The target is a DUF3310 domain-containing protein from an unclassified Sourvirus, possibly a single domain of it: MSEPDHDPVNHPRHYTAHPSGVEAIEVTRLLPFDIGNAVKYVWRADLKNGTQDYDKALWYLDDALAFMPGPDPRPQAFLMTYLSLGQLTRLLAKVVDHEPKPDHRIFYRHIAAGDIVRARVLVESIVGDPDA

The starting design is an 86-residue minibinder: MEEKLSKLTIKELALIIVVLIREEGNFSKADEYAKKYAELSWDDDDIFEVVKDIKKKYMKDPEKARKEVIKIAKEHGLDELEEILQ

The site is largely helical. On the target, the aromatic rings of Phe33, Trp59, Tyr60 and Phe67 lie among charged residues that include Arg29, Asp34, Lys40, Arg44, Lys48 and Asp63. The binder meets this surface with its second, third and fourth helices and the loop joining the last two. All structures here are computed, and every effect on binding is a prediction drawn from them, not a measurement. Each mutant is built on the incumbent, the best design up to that point, and compared with it.

## Mutant 1: positions 22, 31 and 42

Against the starting design, the mutant combining Arg22 to Asp, Asp31 to Phe and Trp42 to Lys loses on predicted affinity. Originally, the binder's Arg22 and Asp31 form salt bridges with the target's Asp34 and Arg29, respectively, while its loop residue Trp42 rests on the target's Ala24 and Lys40. The mutant has no reliable pose. Both charge pairs and an aromatic surface are removed together, so no single substitution can be blamed.

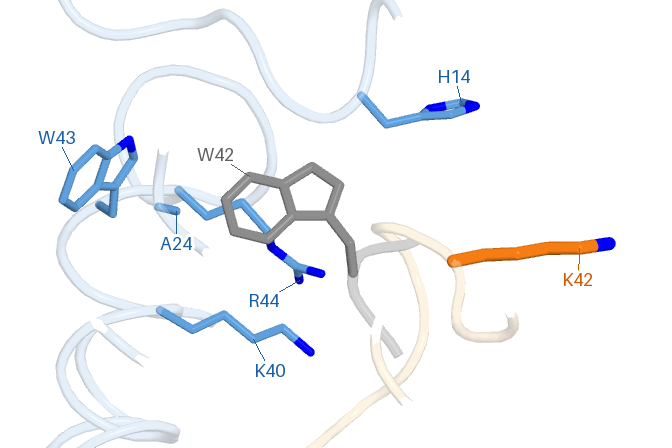
Trp42 to Lys, laid onto the earlier design's pose, with the old side chain in gray, the new one in orange and target residues, including Ala24, Lys40 and Arg44, in blue. The close-ups each come from a single predicted structure, whose polar contacts are dashed; the discussion ignores those that don't recur across predictions.

## Mutant 2: position 22

With Arg22 to Tyr, predicted engagement of the target intensifies. This second-helix position gives up its salt bridge to the target's Asp34, keeps its contact with Phe67 and now also reaches Phe33. A ring plausibly suits these aromatic neighbors, although the pose shifts and the gain may partly arise elsewhere. The binder's Phe27 meets the target's Met80, and its Trp42 and Asp43 gain hydrogen bonds to the target's Tyr15 and Lys48, while its Lys55 stops packing against the target's Asp63. This mutant becomes the incumbent.

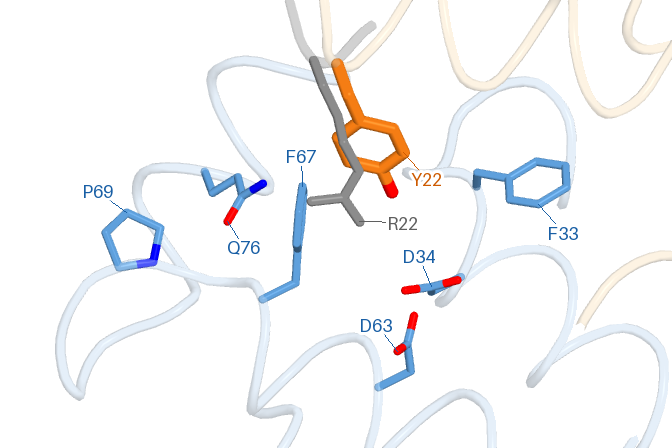
Arg22 to Tyr, with the target's Phe33, Asp34, Asp63 and Phe67.

## Mutant 3: phenylalanine at position 18

Following Val18 to Phe, the binder is expected to bind more weakly. In the incumbent, this second-helix valine lies against the target's Phe33. The mutant cannot be placed with confidence, which suggests that the space accommodates a short branched side chain more readily than a ring.

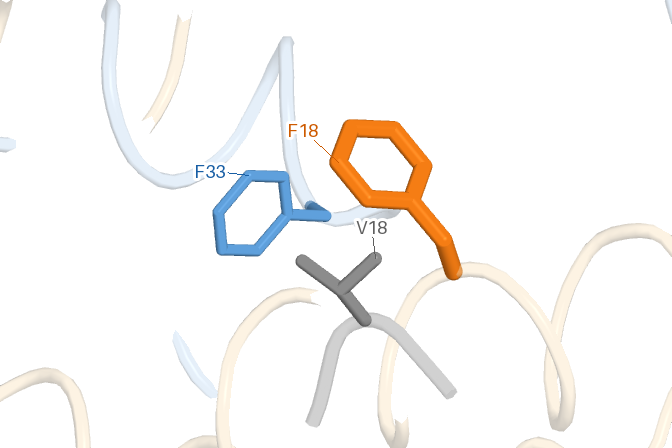
Val18 to Phe, beside the target's Phe33.

## Mutant 4: tyrosine at position 18

Against the incumbent, the Val18 to Tyr mutant loses heavily on predicted affinity. Again a ring replaces the valine next to the target's Phe33, and again the pose is uncertain. Crowding would account for both results, and the cost of burying a hydroxyl may explain the larger penalty here.

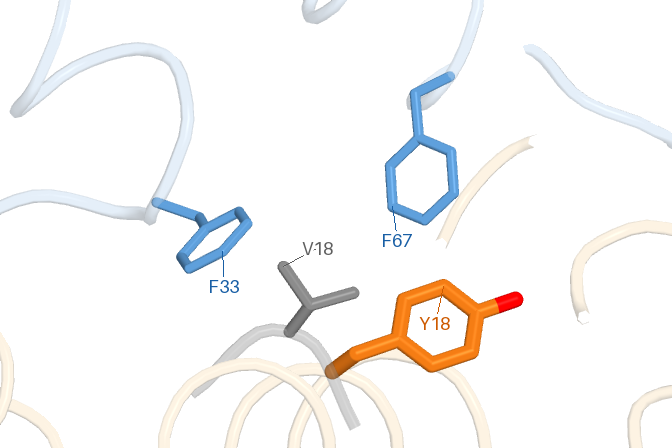
Val18 to Tyr, with the target's Phe33 and Phe67.

## Mutant 5: lysine at position 42

Modelled engagement wanes sharply with Trp42 to Lys, now made alone. The incumbent's tryptophan spreads across the target's Tyr15, Thr16, Ala24, Lys40, Trp43 and Arg44, and hydrogen-bonds to the backbone of Tyr15. With lysine, no dependable arrangement emerges. It offers no flat surface, and its positive charge is probably unwelcome near the target's Lys40 and Arg44.

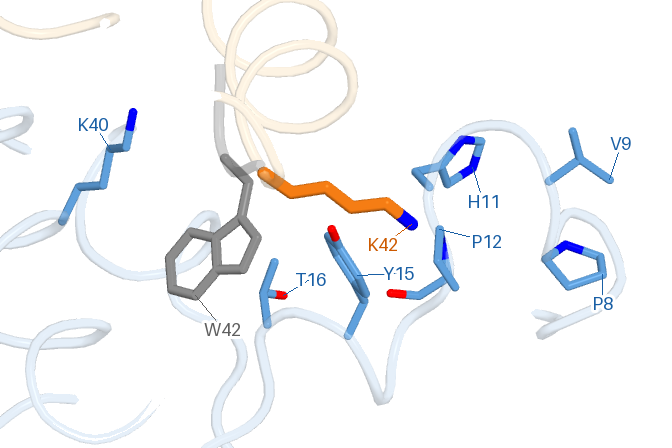
Trp42 to Lys, laid onto the earlier design's pose, with target residues including Tyr15, Thr16 and Lys40.

## Mutant 6: position 39

Following Glu39 to Lys, predicted binding is weaker and the pose unresolved. This third-helix glutamate has no steady contact with the target, so the contacts do not explain the result. A longer-range effect of reversing the charge is possible, since the target carries several basic residues at the site.

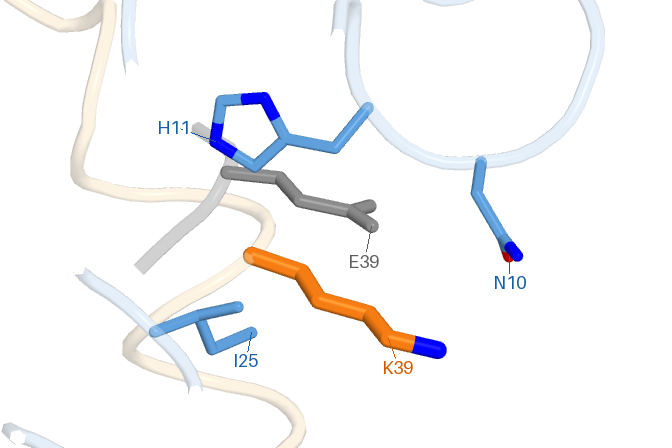
Glu39 to Lys, with the target's Asn10, His11 and Ile25.

## Mutant 7: tryptophan at position 51

The Val51 to Trp mutant falls far behind the incumbent on computed affinity. From the fourth helix, the valine touches both Phe33 and Tyr60 of the target. No convincing complex is found with tryptophan, whose much larger ring system probably holds the surfaces apart.

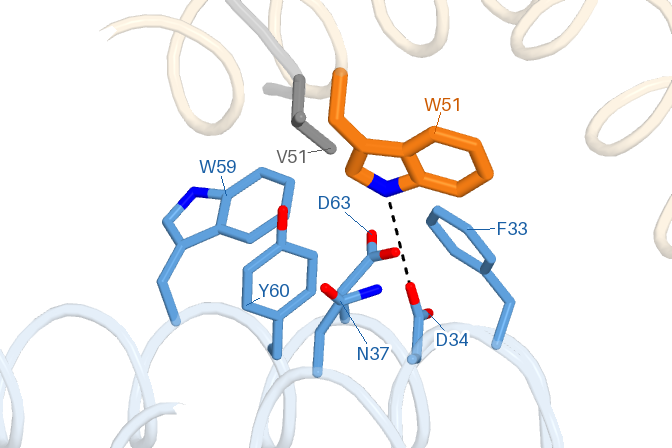
Val51 to Trp, among target residues including Phe33, Trp59 and Tyr60.

## Mutant 8: positions 31, 39 and 45

With Asp31 to Gln, Glu39 to Ser and Asp45 to Asn together, predicted engagement wanes greatly. In the incumbent, Asp31 pairs with the target's Arg29, and the loop residue Asp45 pairs with the target's Lys48 and hydrogen-bonds to its Asn49. Glu39 has no regular partner. The mutant's placement is uncertain. Neutralizing these acids may erode the match to the target's basic residues, but their individual contributions cannot be separated.

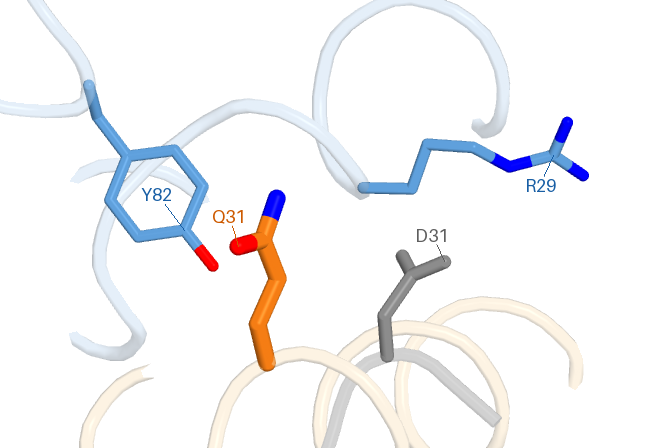
Asp31 to Gln, with the target's Arg29 and Tyr82.

## Mutant 9: tyrosine at position 48

Following Phe48 to Tyr, the binder is predicted to hold the target more weakly. This fourth-helix phenylalanine nestles among the target's Tyr41, Lys56, Trp59 and Tyr60. Adding only a hydroxyl leaves the pose in doubt, suggesting a close fit with little allowance for extra length or polarity.

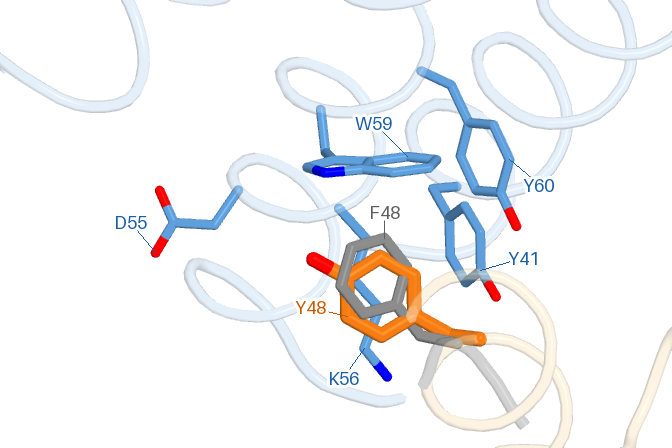
Phe48 to Tyr, with the target's Tyr41, Asp55, Lys56, Trp59 and Tyr60.

## Mutant 10: methionine at position 37

Against the incumbent, the Tyr37 to Met mutant loses on modelled affinity. The third-helix tyrosine leans on the target's Phe33 and hydrogen-bonds to its Asn37, whereas methionine only grazes Phe33. As the pose shifts, the binder's Val18 and Tyr22 also leave that ring, and its Asp31 loses the salt bridge to the target's Arg29. New contacts, including one from the binder's Ala34 to Phe33, apparently do not compensate. Looser packing around Phe33 may contribute to the loss.

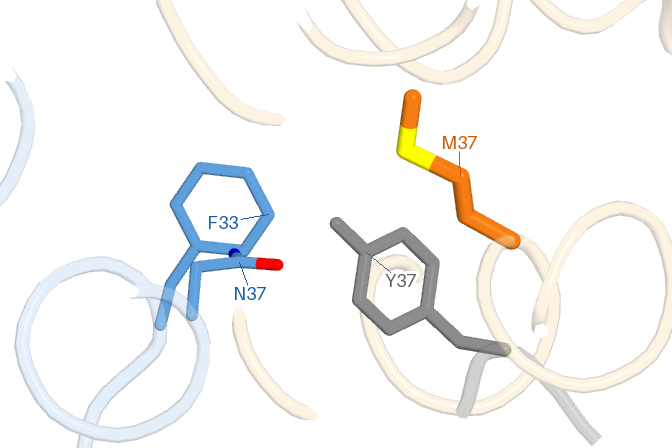
Tyr37 to Met, beside the target's Phe33 and Asn37.

## Mutant 11: phenylalanine at position 42

With Trp42 to Phe, predicted engagement persists essentially unchanged, and the incumbent stays. The smaller ring retains packing on the target's Ala24 and Lys40, and the backbone hydrogen bond to Arg44 survives. Tryptophan's wider contacts disappear. The shifted pose also separates the binder's Val18 and Tyr22 from the target's Phe33, and its Asp31 from the target's Arg29. Those contacts thus appear dispensable here, while an aromatic ring on Ala24 and Lys40 seems sufficient for this position.

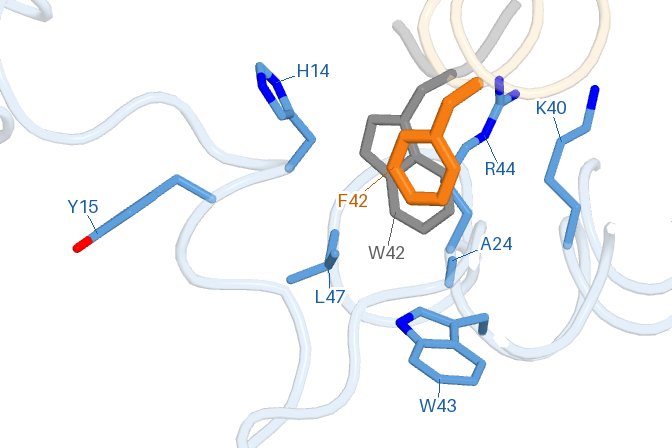
Trp42 to Phe, with target residues including Tyr15, Ala24, Lys40 and Arg44.

## Mutant 12: serine at position 48

Following Phe48 to Ser, expected binding is far weaker, and no pose can be trusted. Small, polar serine cannot fill the space that phenylalanine occupies among the target's Tyr41, Lys56, Trp59 and Tyr60. Taken with the tyrosine result, this suggests that the pocket needs a nonpolar occupant of closely matched size.

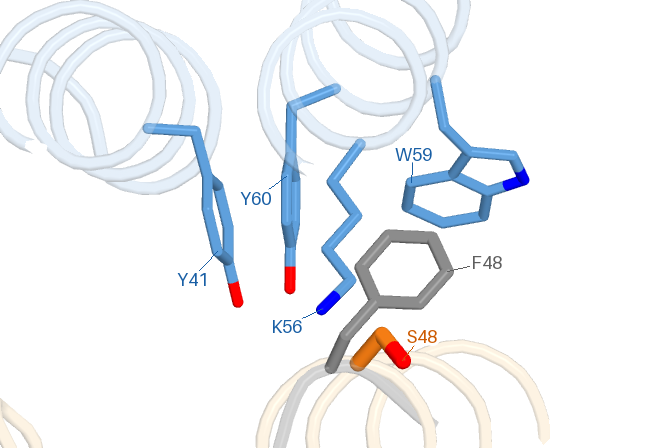
Phe48 to Ser, laid onto the earlier design's pose, with the target's Tyr41, Lys56, Trp59 and Tyr60.

## Mutant 13: threonine at position 51

On predicted affinity, the Val51 to Thr mutant loses to the incumbent by a wide margin. Threonine has nearly the shape of valine but brings a hydroxyl toward the target's Phe33 and Tyr60, and the mutant does not dock reliably. Since tryptophan also fares poorly, the position appears sensitive to polarity as well as bulk.

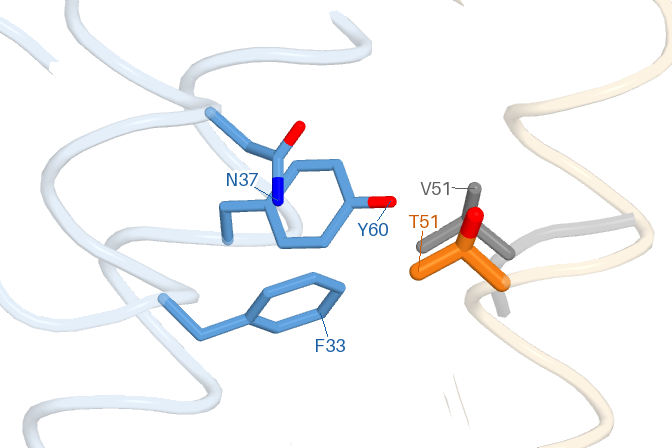
Val51 to Thr, with the target's Phe33, Asn37 and Tyr60.

## Mutant 14: aspartate at position 42

Computed engagement wanes with Trp42 to Asp. A carboxylate might complement the target's Lys40 and Arg44, yet no credible pose supports such pairing. The penalty is milder than with lysine, consistent with some charge preference. Only phenylalanine has matched tryptophan, however, so aromatic packing seems to be the main requirement.

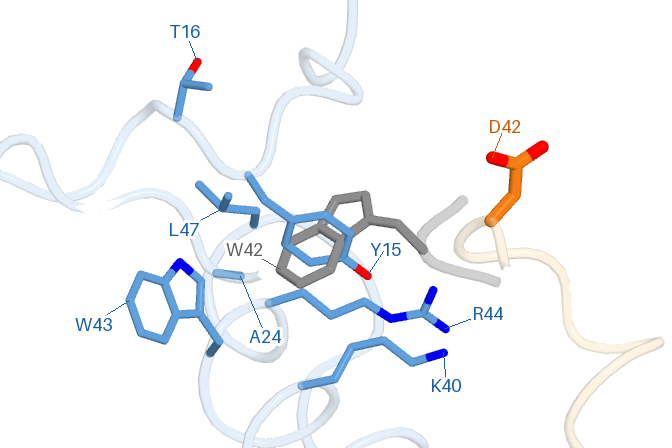
Trp42 to Asp, with target residues including Ala24, Lys40, Trp43 and Arg44.

## Mutant 15: positions 22, 31 and 38

Following Tyr22 to Arg, Asp31 to Asn and Ala38 to Trp, the binder is predicted to bind far more strongly. The alanine on the third helix touches only the target's Ile25, whereas tryptophan extends over Ile25, Thr28, Arg29, Phe33, Gly36 and Asn37. The binder's Asn31 exchanges the salt bridge with the target's Arg29 for a hydrogen bond to that residue's backbone. The restored Arg22 contacts the target's Phe67 but regains no salt bridge.

The pose shifts, bringing the binder's Trp42 against the target's His14 and breaking its hydrogen bond to Tyr15. The binder's Val18 and Phe27 also part from the target's Phe33 and Met80. Filling the space that alanine leaves open is an attractive explanation for the gain, but no mutant isolates it. All three substitutions pass into the new incumbent.

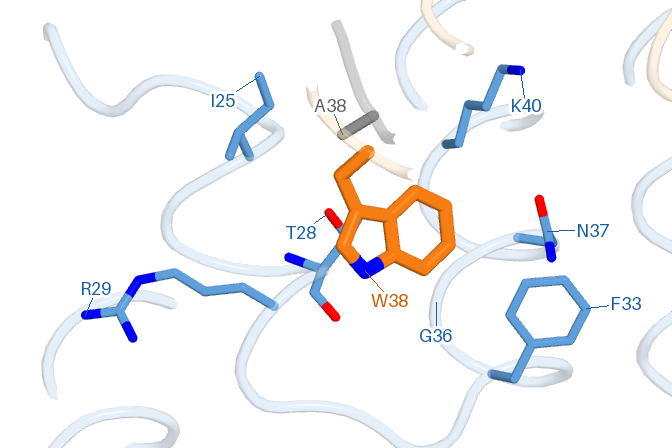
Ala38 to Trp, with target residues including Ile25, Thr28, Phe33, Gly36 and Asn37.

## Mutant 16: positions 22, 37 and 48

Against the new incumbent, the mutant carrying Arg22 to Met, Tyr37 to Val and Phe48 to Trp loses badly on predicted affinity. It alters the contacts with the target's Phe67, with Phe33 and Asn37, and with the pocket around Trp59 and Tyr60, leaving no well-defined pose. An oversized ring at position 48 would agree with the earlier results there, but the other substitutions may contribute.

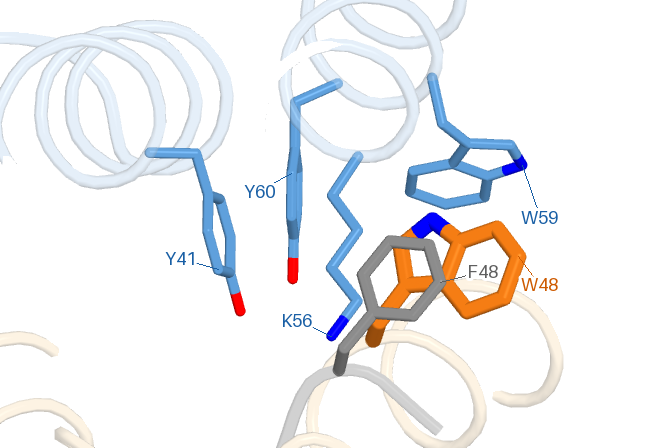
Phe48 to Trp, with the target's Tyr41, Lys56, Trp59 and Tyr60.

## Mutant 17: leucine at position 37

With Tyr37 to Leu, modelled engagement intensifies, and this mutant becomes the incumbent. Leucine preserves the packing against the target's Phe33. Tyrosine's hydrogen bond to the target's Asn37 is lost, but the binder's Trp38 now supplies one. The binder's Ala34 also reaches Phe33, and its Asn31 gains a hydrogen bond to the backbone of the target's Leu31. Some packing is surrendered, by Trp38 on the target's Arg29 and by Trp42 on its His14 and Arg44.

A compact, branched side chain may let the neighboring tryptophan settle better. The less favorable methionine was tested before Trp38 was present, so the difference could reflect context as well as shape.

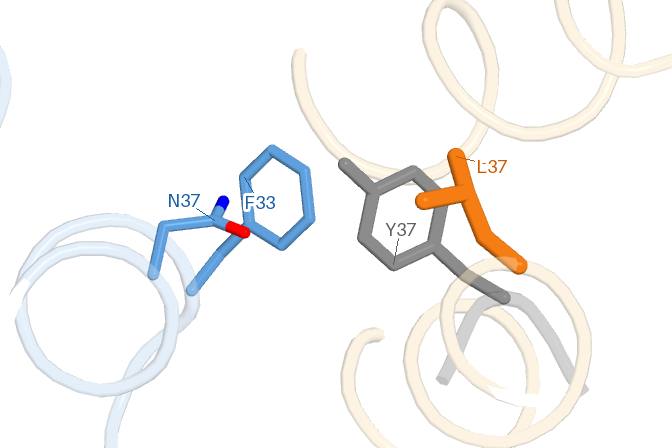
Tyr37 to Leu, beside the target's Phe33 and Asn37.

## Mutant 18: position 53

Following Asp53 to Glu, the binder is expected to bind about as strongly as before. Neither side chain at this fourth-helix position makes a lasting contact with the target, and the charge is conserved, so little change is unsurprising. The substitution is not kept.

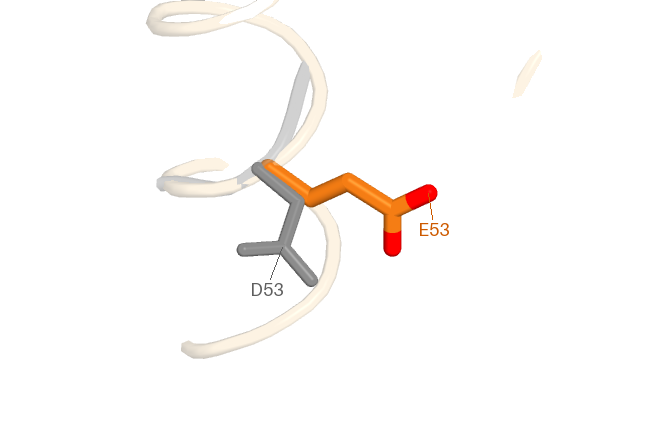
Asp53 to Glu, with no target residue close enough to be drawn.

## The resulting design and its target

The best design overall is mutant 17: MEEKLSKLTIKELALIIVVLIREEGNFSKANEYAKKLWELSWDDDDIFEVVKDIKKKYMKDPEKARKEVIKIAKEHGLDELEEILQ

It differs from the start by Asp31 to Asn, Tyr37 to Leu and Ala38 to Trp, with position 22 having returned to arginine. Its interface is modelled with confidence, and its predicted binding is far stronger than that of the starting design.

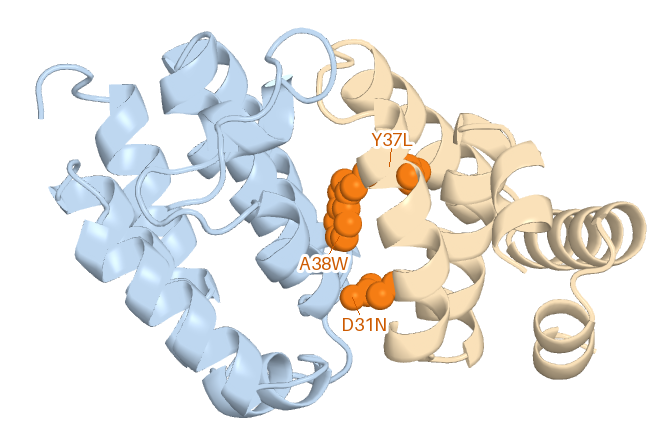
The whole final complex, with the target in pale blue, the binder in pale orange and the side chains that differ from the start as orange spheres.

The predictions favor a binder that surrounds the target's Phe33 with closely fitted nonpolar side chains, here Ile17, Ala34, Leu37, Trp38 and Val51. Position 51 does best with a small hydrophobic residue, and position 48 with phenylalanine against the target's Trp59 and Tyr60. Position 42 needs an aromatic ring, tryptophan or phenylalanine, on the target's Ala24 and Lys40. Position 38 accommodates tryptophan across the target's Ile25, Thr28 and Gly36, although its benefit is seen only in combination.

Polar contacts complete the modelled interface. The binder's Asn31 bonds to the target's backbone, its Asp45 pairs with the target's Arg44 and Lys48, and its Lys55 with the target's Asp34 and Asp63. Position 22 can meet the target's Phe67 with either arginine or tyrosine, depending on context. The predictions argue against aromatic rings at position 18, bulk or polarity at 51, a hydroxyl-bearing or small residue at 48, a charged residue at 42, lysine at 39, and neutralizing the acids at 31, 39 and 45 together.